How do you grip a helical surface whose greasy side chains are bordered by charges? That is the problem posed by a DUF1804 family protein from Serratia fonticola. A binder has to cover leucines, methionines and a phenylalanine while leaving the nearby acids and bases either a partner or access to water.

The target sequence is: TISAADRVDMLARLGDSFSKCIAAGKRVLPETSELAIALEVVKMLGDLIGRRFPKHLSAYLEMLDAMGEEVKKKYG

The first baseline is an 87-residue, three-helix minibinder: SALRRADRKATELRDRFDIVTSSEELLEMTKQLEEVVEVFYEDYSEVARRNGSVDVDQKLGILRGYLIVLTLLKAMLREQVKKERAA

Predicted starting complex, target first:
Amino acid sequence: TISAADRVDMLARLGDSFSKCIAAGKRVLPETSELAIALEVVKMLGDLIGRRFPKHLSAYLEMLDAMGEEVKKKYG
Amino acid sequence: SALRRADRKATELRDRFDIVTSSEELLEMTKQLEEVVEVFYEDYSEVARRNGSVDVDQKLGILRGYLIVLTLLKAMLREQVKKERAA
Repeated sequence: TISAADRVDMLARLGDSFSKCIAAGKRVLPETSELAIALEVVKMLGDLIGRRFPKHLSAYLEMLDAMGEEVKKKYG
Repeated sequence: SALRRADRKATELRDRFDIVTSSEELLEMTKQLEEVVEVFYEDYSEVARRNGSVDVDQKLGILRGYLIVLTLLKAMLREQVKKERAA
């Protein structure tokens, strides 16, 4: 019983929360400006591929999953 | 509904992100936001199965992007917490 309009509103609120989460990360982590740029670039590329190159989206997301694991090994 | 509960949690977290200064607290909050995004992802996956469209696929891409970024952020926060505990 959740309408399409409700889902749009909820997704917008989620986006707000996500943006504030990233901003909090920038405040808390010592070298956050380079990281924030890297995260933004990763997100922008995913959005671009999904819009203009949808047949490559699966491969891109697979590569990002692998990259996330490498980041976890290095930093986590 | 799971989606409505997730939406309320997202709103609660939104306000808390504005004031959090602890890496340990932010790590926990980031985990909670990841769980919220997973609920949204499952909801939109259900919609896509029924009515697949470019618009819904793009929203799934956005949500997956959030999950990847949050995974990276969690990894960095875990390392930061580890450094703080060692100091």

Nothing here is measured in a lab: the structures are computed, and so is the verdict on every replacement.

Would a binder with D7I and E79S be preferred over the baseline? No, neither is predicted to bind better. On helix 1, isoleucine trades D7's salt bridge with target R13 for packing against target R13 and L14, perhaps an even exchange. Binder position 79 has no stable contact either way, and the baseline stays.

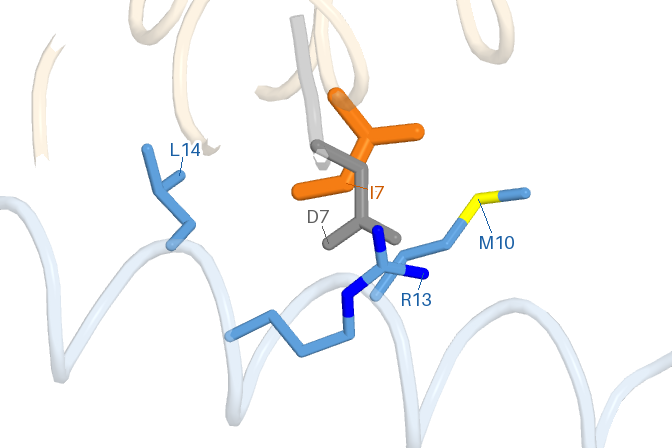
D7I beside target M10, R13 and L14, with the old side chain gray, the new one orange and the target's residues blue. Throughout, dashed lines are the polar contacts of just the one model drawn; the text follows the consensus of the predictions, so the two can differ.

Do S22N, Y66W and E79V give better affinity? No, predicted affinity is about equal, so none is kept. Tryptophan on helix 3 preserves the tyrosine's contacts with target L14, G15 and F18 and adds target L11, with no evident benefit. The other two positions at most graze the target.

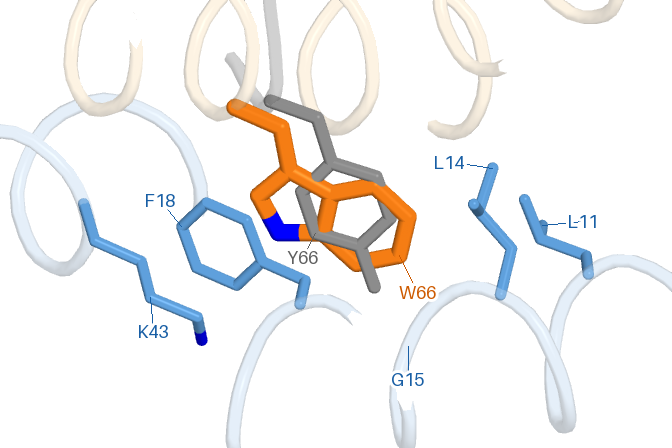
Y66W among target L11, L14, G15, F18 and K43.

Should S1V, R14T and L70R go into affinity maturation? No, they are predicted to undermine binding badly. L70R puts a charge from helix 3 against target F18, a plausible culprit. However, T14 also gives up contact with target D16 while hydrogen-bonding to target S17, so the blame may be shared. V1 makes no lasting contact.

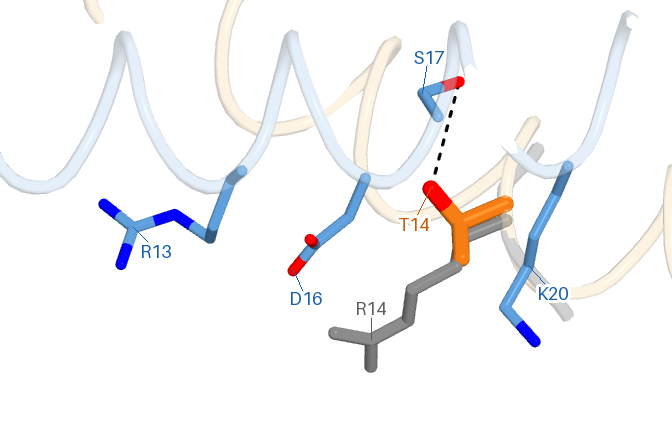
R14T near target R13, D16, S17 and K20.

Would the V36G and Y41K variant engage the target better? Yes, it is predicted to bind far better, and it becomes the baseline. On helix 2, lysine replaces an unengaged tyrosine and forms a salt bridge with target D65. Glycine removes a faint touch on target L14, and nearby binder L33 now reaches target F18. The charge pair is an appealing explanation, but neither replacement is tested alone.

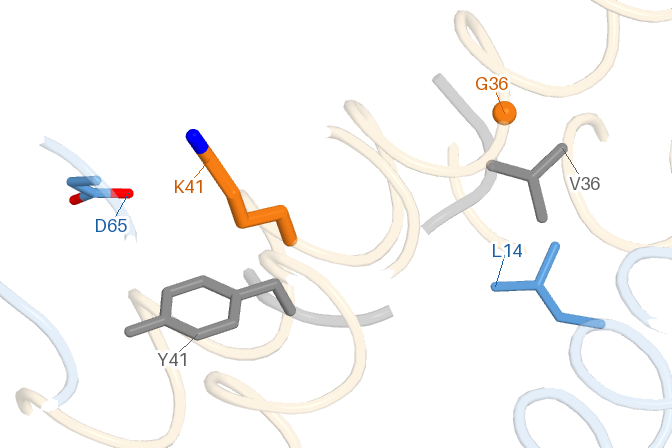
Y41K and V36G with target L14 and D65.

Do R4P, G61E and R64D improve affinity? No, modelled affinity is far poorer, and all are dropped. Proline forfeits R4's salt bridge with target D6 and may distort helix 1. On helix 3, E61 hydrogen-bonds to target S58 but brings charge to a leucine-rich patch. Binder D64 loses the arginine's contacts, and neither it nor binder K41 now pairs with target D65.

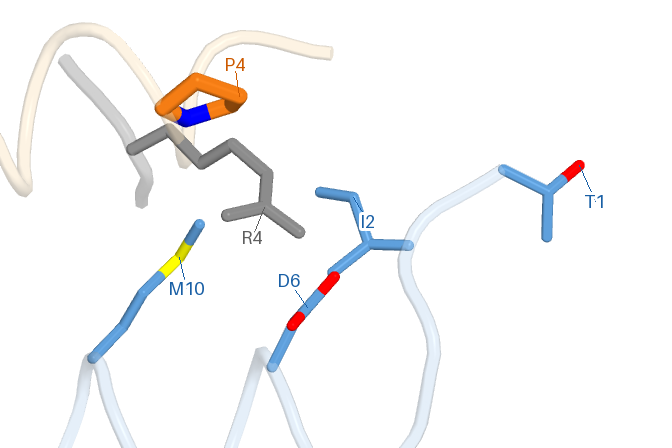
R4P beside target T1, I2, D6 and M10.

Should R14L, F40P and L72F be carried forward? No, predicted binding falls steeply. The complex cannot be modelled reliably, so there are no new contacts to interpret. Binder F40 normally covers target M10, L11 and L14, and proline there probably both removes that cover and disrupts helix 2.

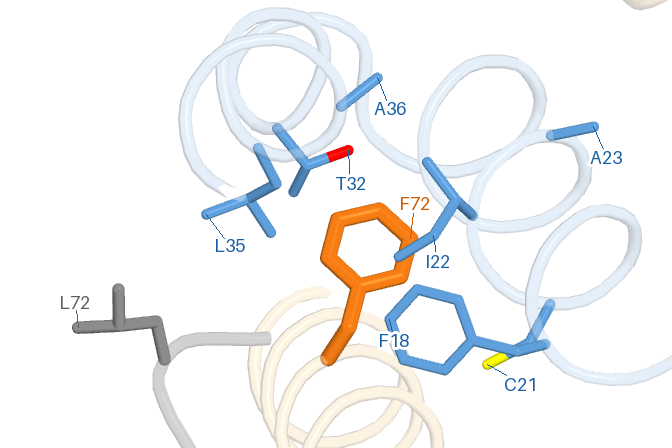
L72F laid onto the earlier design's pose, near target F18, C21, I22, T32 and L35.

Would R14F, F17M and D43Y make a preferable partner? No, the baseline is expected to bind far better. F14 retains the arginine's neighbours, but M17 loses target A24. Y43 turns a salt bridge with target R7 into a hydrogen bond and packing, while binder Y44 and V47 let go of that arginine. Disturbing this cluster may contribute.

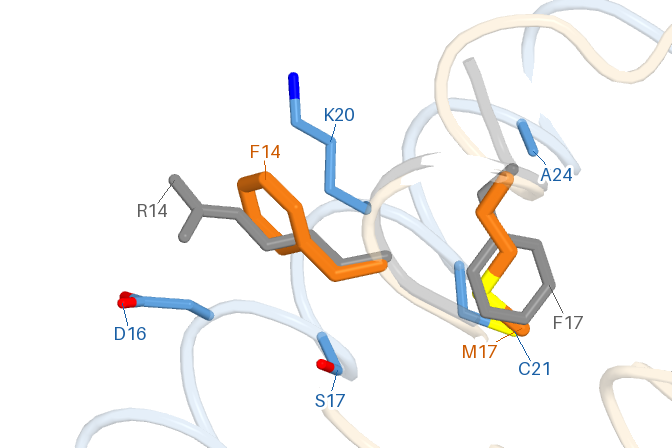
F17M and R14F facing target D16, S17, K20, C21 and A24.

Do S22D and G61I raise affinity? Yes, computed affinity is better, and both join the baseline. Where glycine hardly meets the target, isoleucine nestles against target L57, Y60, L61 and L64. Because D22 sits in a loop with no stable contact, filling this hydrophobic patch is the likelier cause.

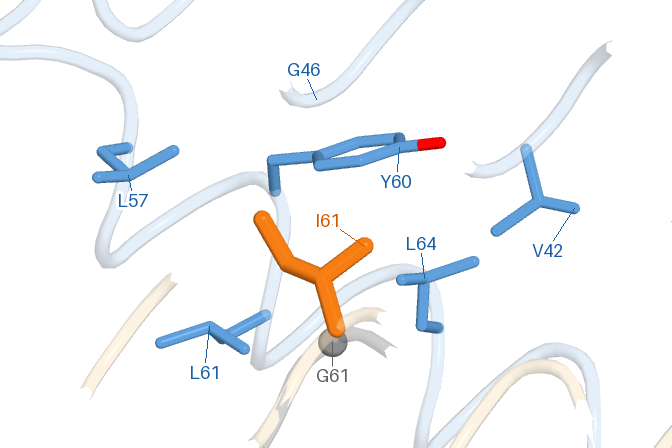
G61I among target V42, G46, L57, Y60, L61 and L64.

Do F17W and L72F belong in affinity maturation? They are optional: predicted binding is essentially unchanged, and the baseline stays. F72 meets the same target residues as leucine, L35, V71 and Y75. W17 keeps target K20 and C21 but loses A24, so the bigger rings find no extra partners.

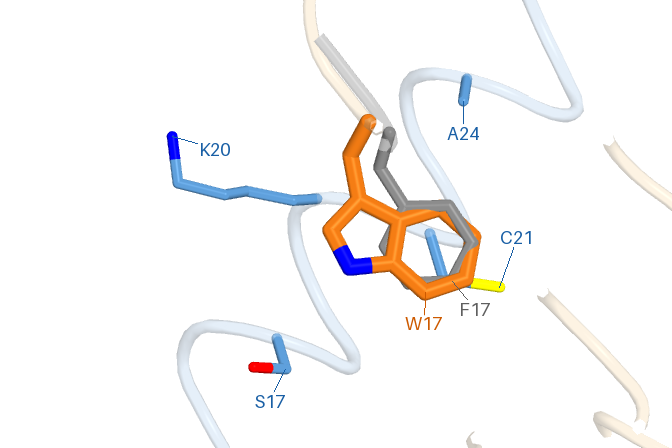
F17W beside target S17, K20, C21 and A24.

Would a variant with L26F, I61F and Y66K beat the baseline? No, the baseline binds far better in the prediction. Lysine keeps target F18 but abandons the tyrosine's contacts with target L14, G15 and L39, placing charge on an oily surface. F61 loses target L57 and L64, and F26 shifts off target V28. Any of these could hurt.

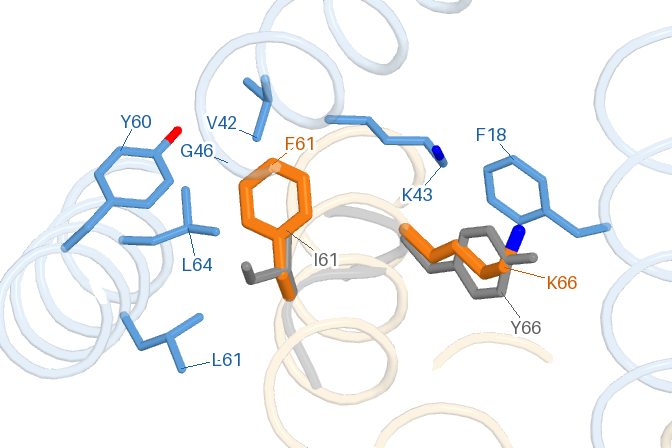
I61F and Y66K with target F18, K43, G46, Y60, L61 and L64.

Do I61T and L70N give higher affinity? No, predicted affinity is much poorer, so both are discarded. Threonine loses target L57 and L61, while asparagine remains against target F18. Each puts a polar group where a hydrocarbon sat, and stripping water from such groups probably costs more than these surfaces repay.

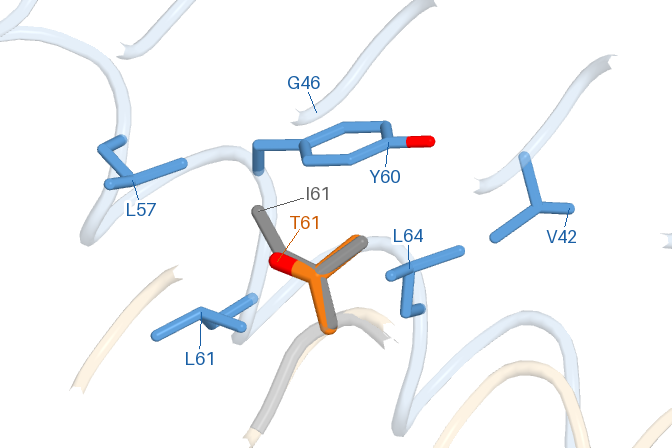
I61T among target V42, G46, L57, Y60, L61 and L64.

Should R14Y, D18E and Y66M be taken further? They look optional, with modelled binding about level, and are not kept. E18 preserves the salt bridge with target K20. Y14 keeps its packing but loses the charge pair with target D16, and M66 still covers target L14 and F18. Apparently neither that pair nor a ring at binder position 66 is indispensable.

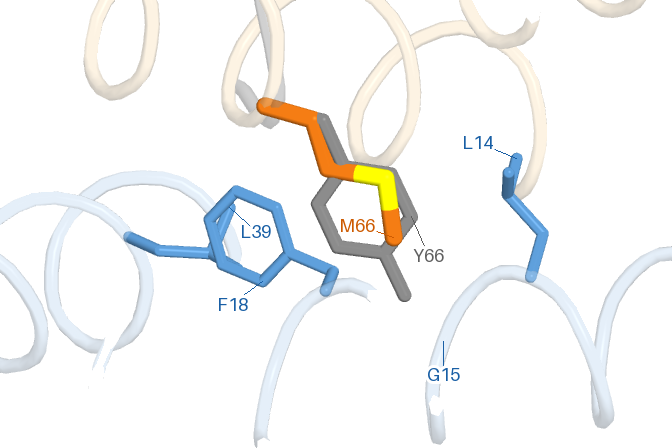
Y66M against target L14, G15, F18 and L39.

Would the S23A, L26V and R64S variant be preferred? Yes, it is predicted to bind better and becomes the baseline. At the start of helix 2, A23 settles onto target V28, and V26 keeps target A24 and V28. Binder S64 swaps a salt bridge with target D65 for a hydrogen bond and loses target L61. These mixed changes don't clearly explain the gain.

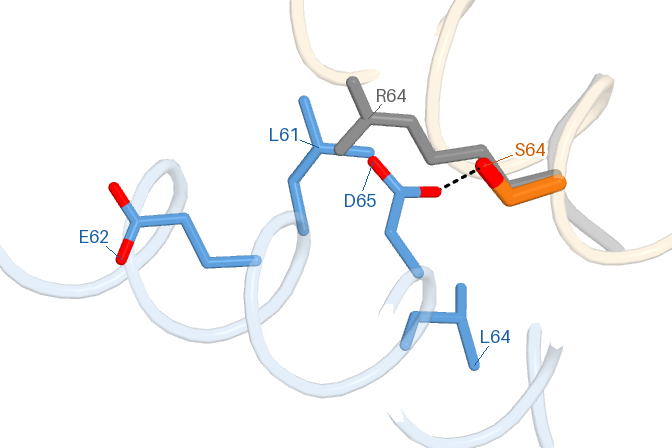
R64S near target L61, E62, L64 and D65.

Do D7R and R14F strengthen affinity? No, computed affinity is far poorer, and the baseline holds. Salt bridges with target R13 and D16 disappear, as does binder R4's with target D6. The first two were lost separately in earlier rounds without evident harm, so the combined loss, a positive charge near target R13, or phenylalanine itself may be responsible.

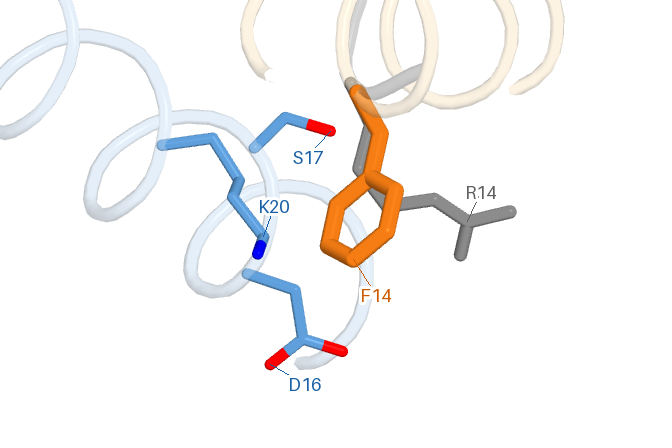
R14F facing target D16, S17 and K20.

Should I62L and Y66W enter affinity maturation? No, they are expected to weaken binding greatly. L62 gives up a glancing contact with target K43, while W66 keeps the tyrosine's partners and adds target L11. Farther along helix 3, contacts with target T32 and E31 slip. Y66W was tolerated on an earlier baseline, and the contacts don't account for so large a drop.

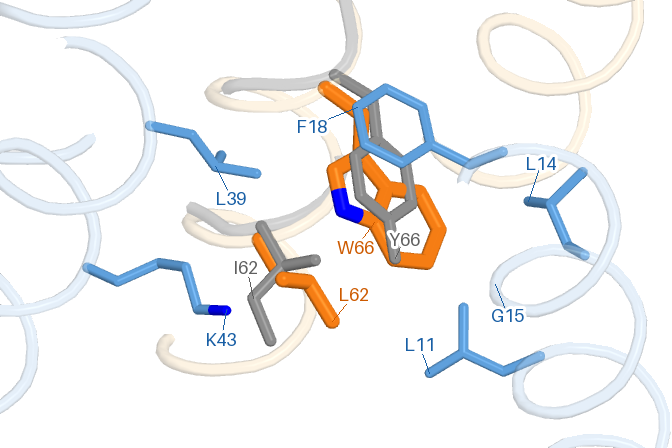
Y66W and I62L among target L11, L14, G15, F18, L39 and K43.

Would D7T and I68L make a better partner than the baseline? No, neither design has a predicted edge, so the baseline stays. T7 exchanges the salt bridge with target R13 for contact with target L14, and L68 moves from target G68 to M67 and V71. Both look like sideways moves.

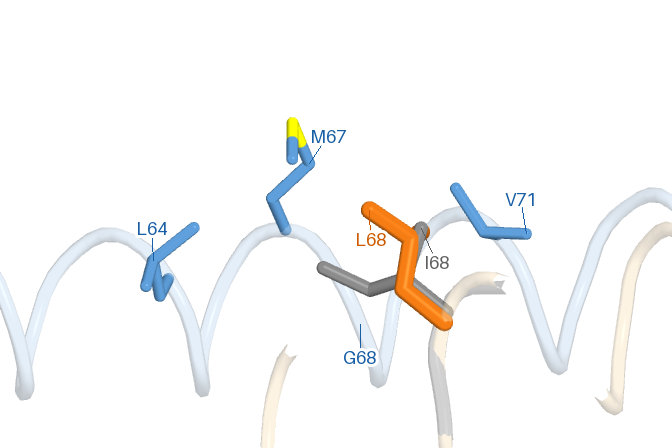
I68L beside target L64, M67, G68 and V71.

The best design overall carries S22D, S23A, L26V, V36G, Y41K, G61I and R64S. Its interface is modelled with confidence, and it is predicted to bind far better than the start.

Its sequence is: SALRRADRKATELRDRFDIVTDAEEVLEMTKQLEEGVEVFKEDYSEVARRNGSVDVDQKLIILSGYLIVLTLLKAMLREQVKKERAA

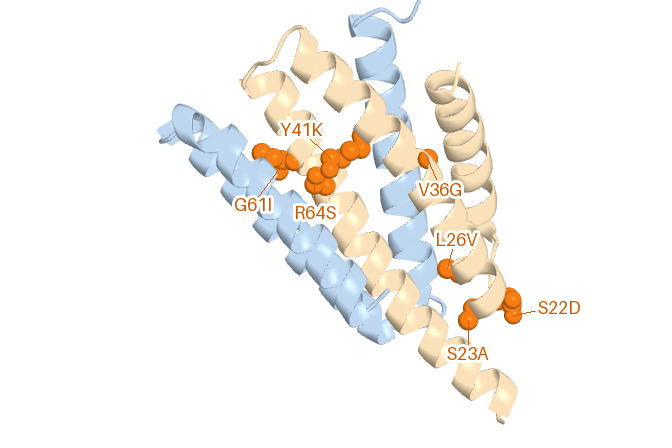
The final complex, with the target pale blue, the binder pale orange and side chains that differ from the start as orange spheres.

So what does this target want? The predictions favor a hydrophobic core: binder F40 over target M10, L11 and L14, a large uncharged residue at binder position 66, leucine at 70 against target F18, and isoleucine at 61 against the patch around target Y60. At the rim they favor complementary charges, with binder K41 paired to target D65, binder R4 to target D6 and binder D43 to target R7. Smaller side chains at binder positions 23, 26, 36 and 64 accompany predicted gains, though none is isolated.

The predictions argue against charged or small polar residues at binder positions 61 and 70, lysine at 66, proline in the contacting helices, and shedding several salt bridges at once. Larger aromatic rings bring no predicted gain in any combination tried.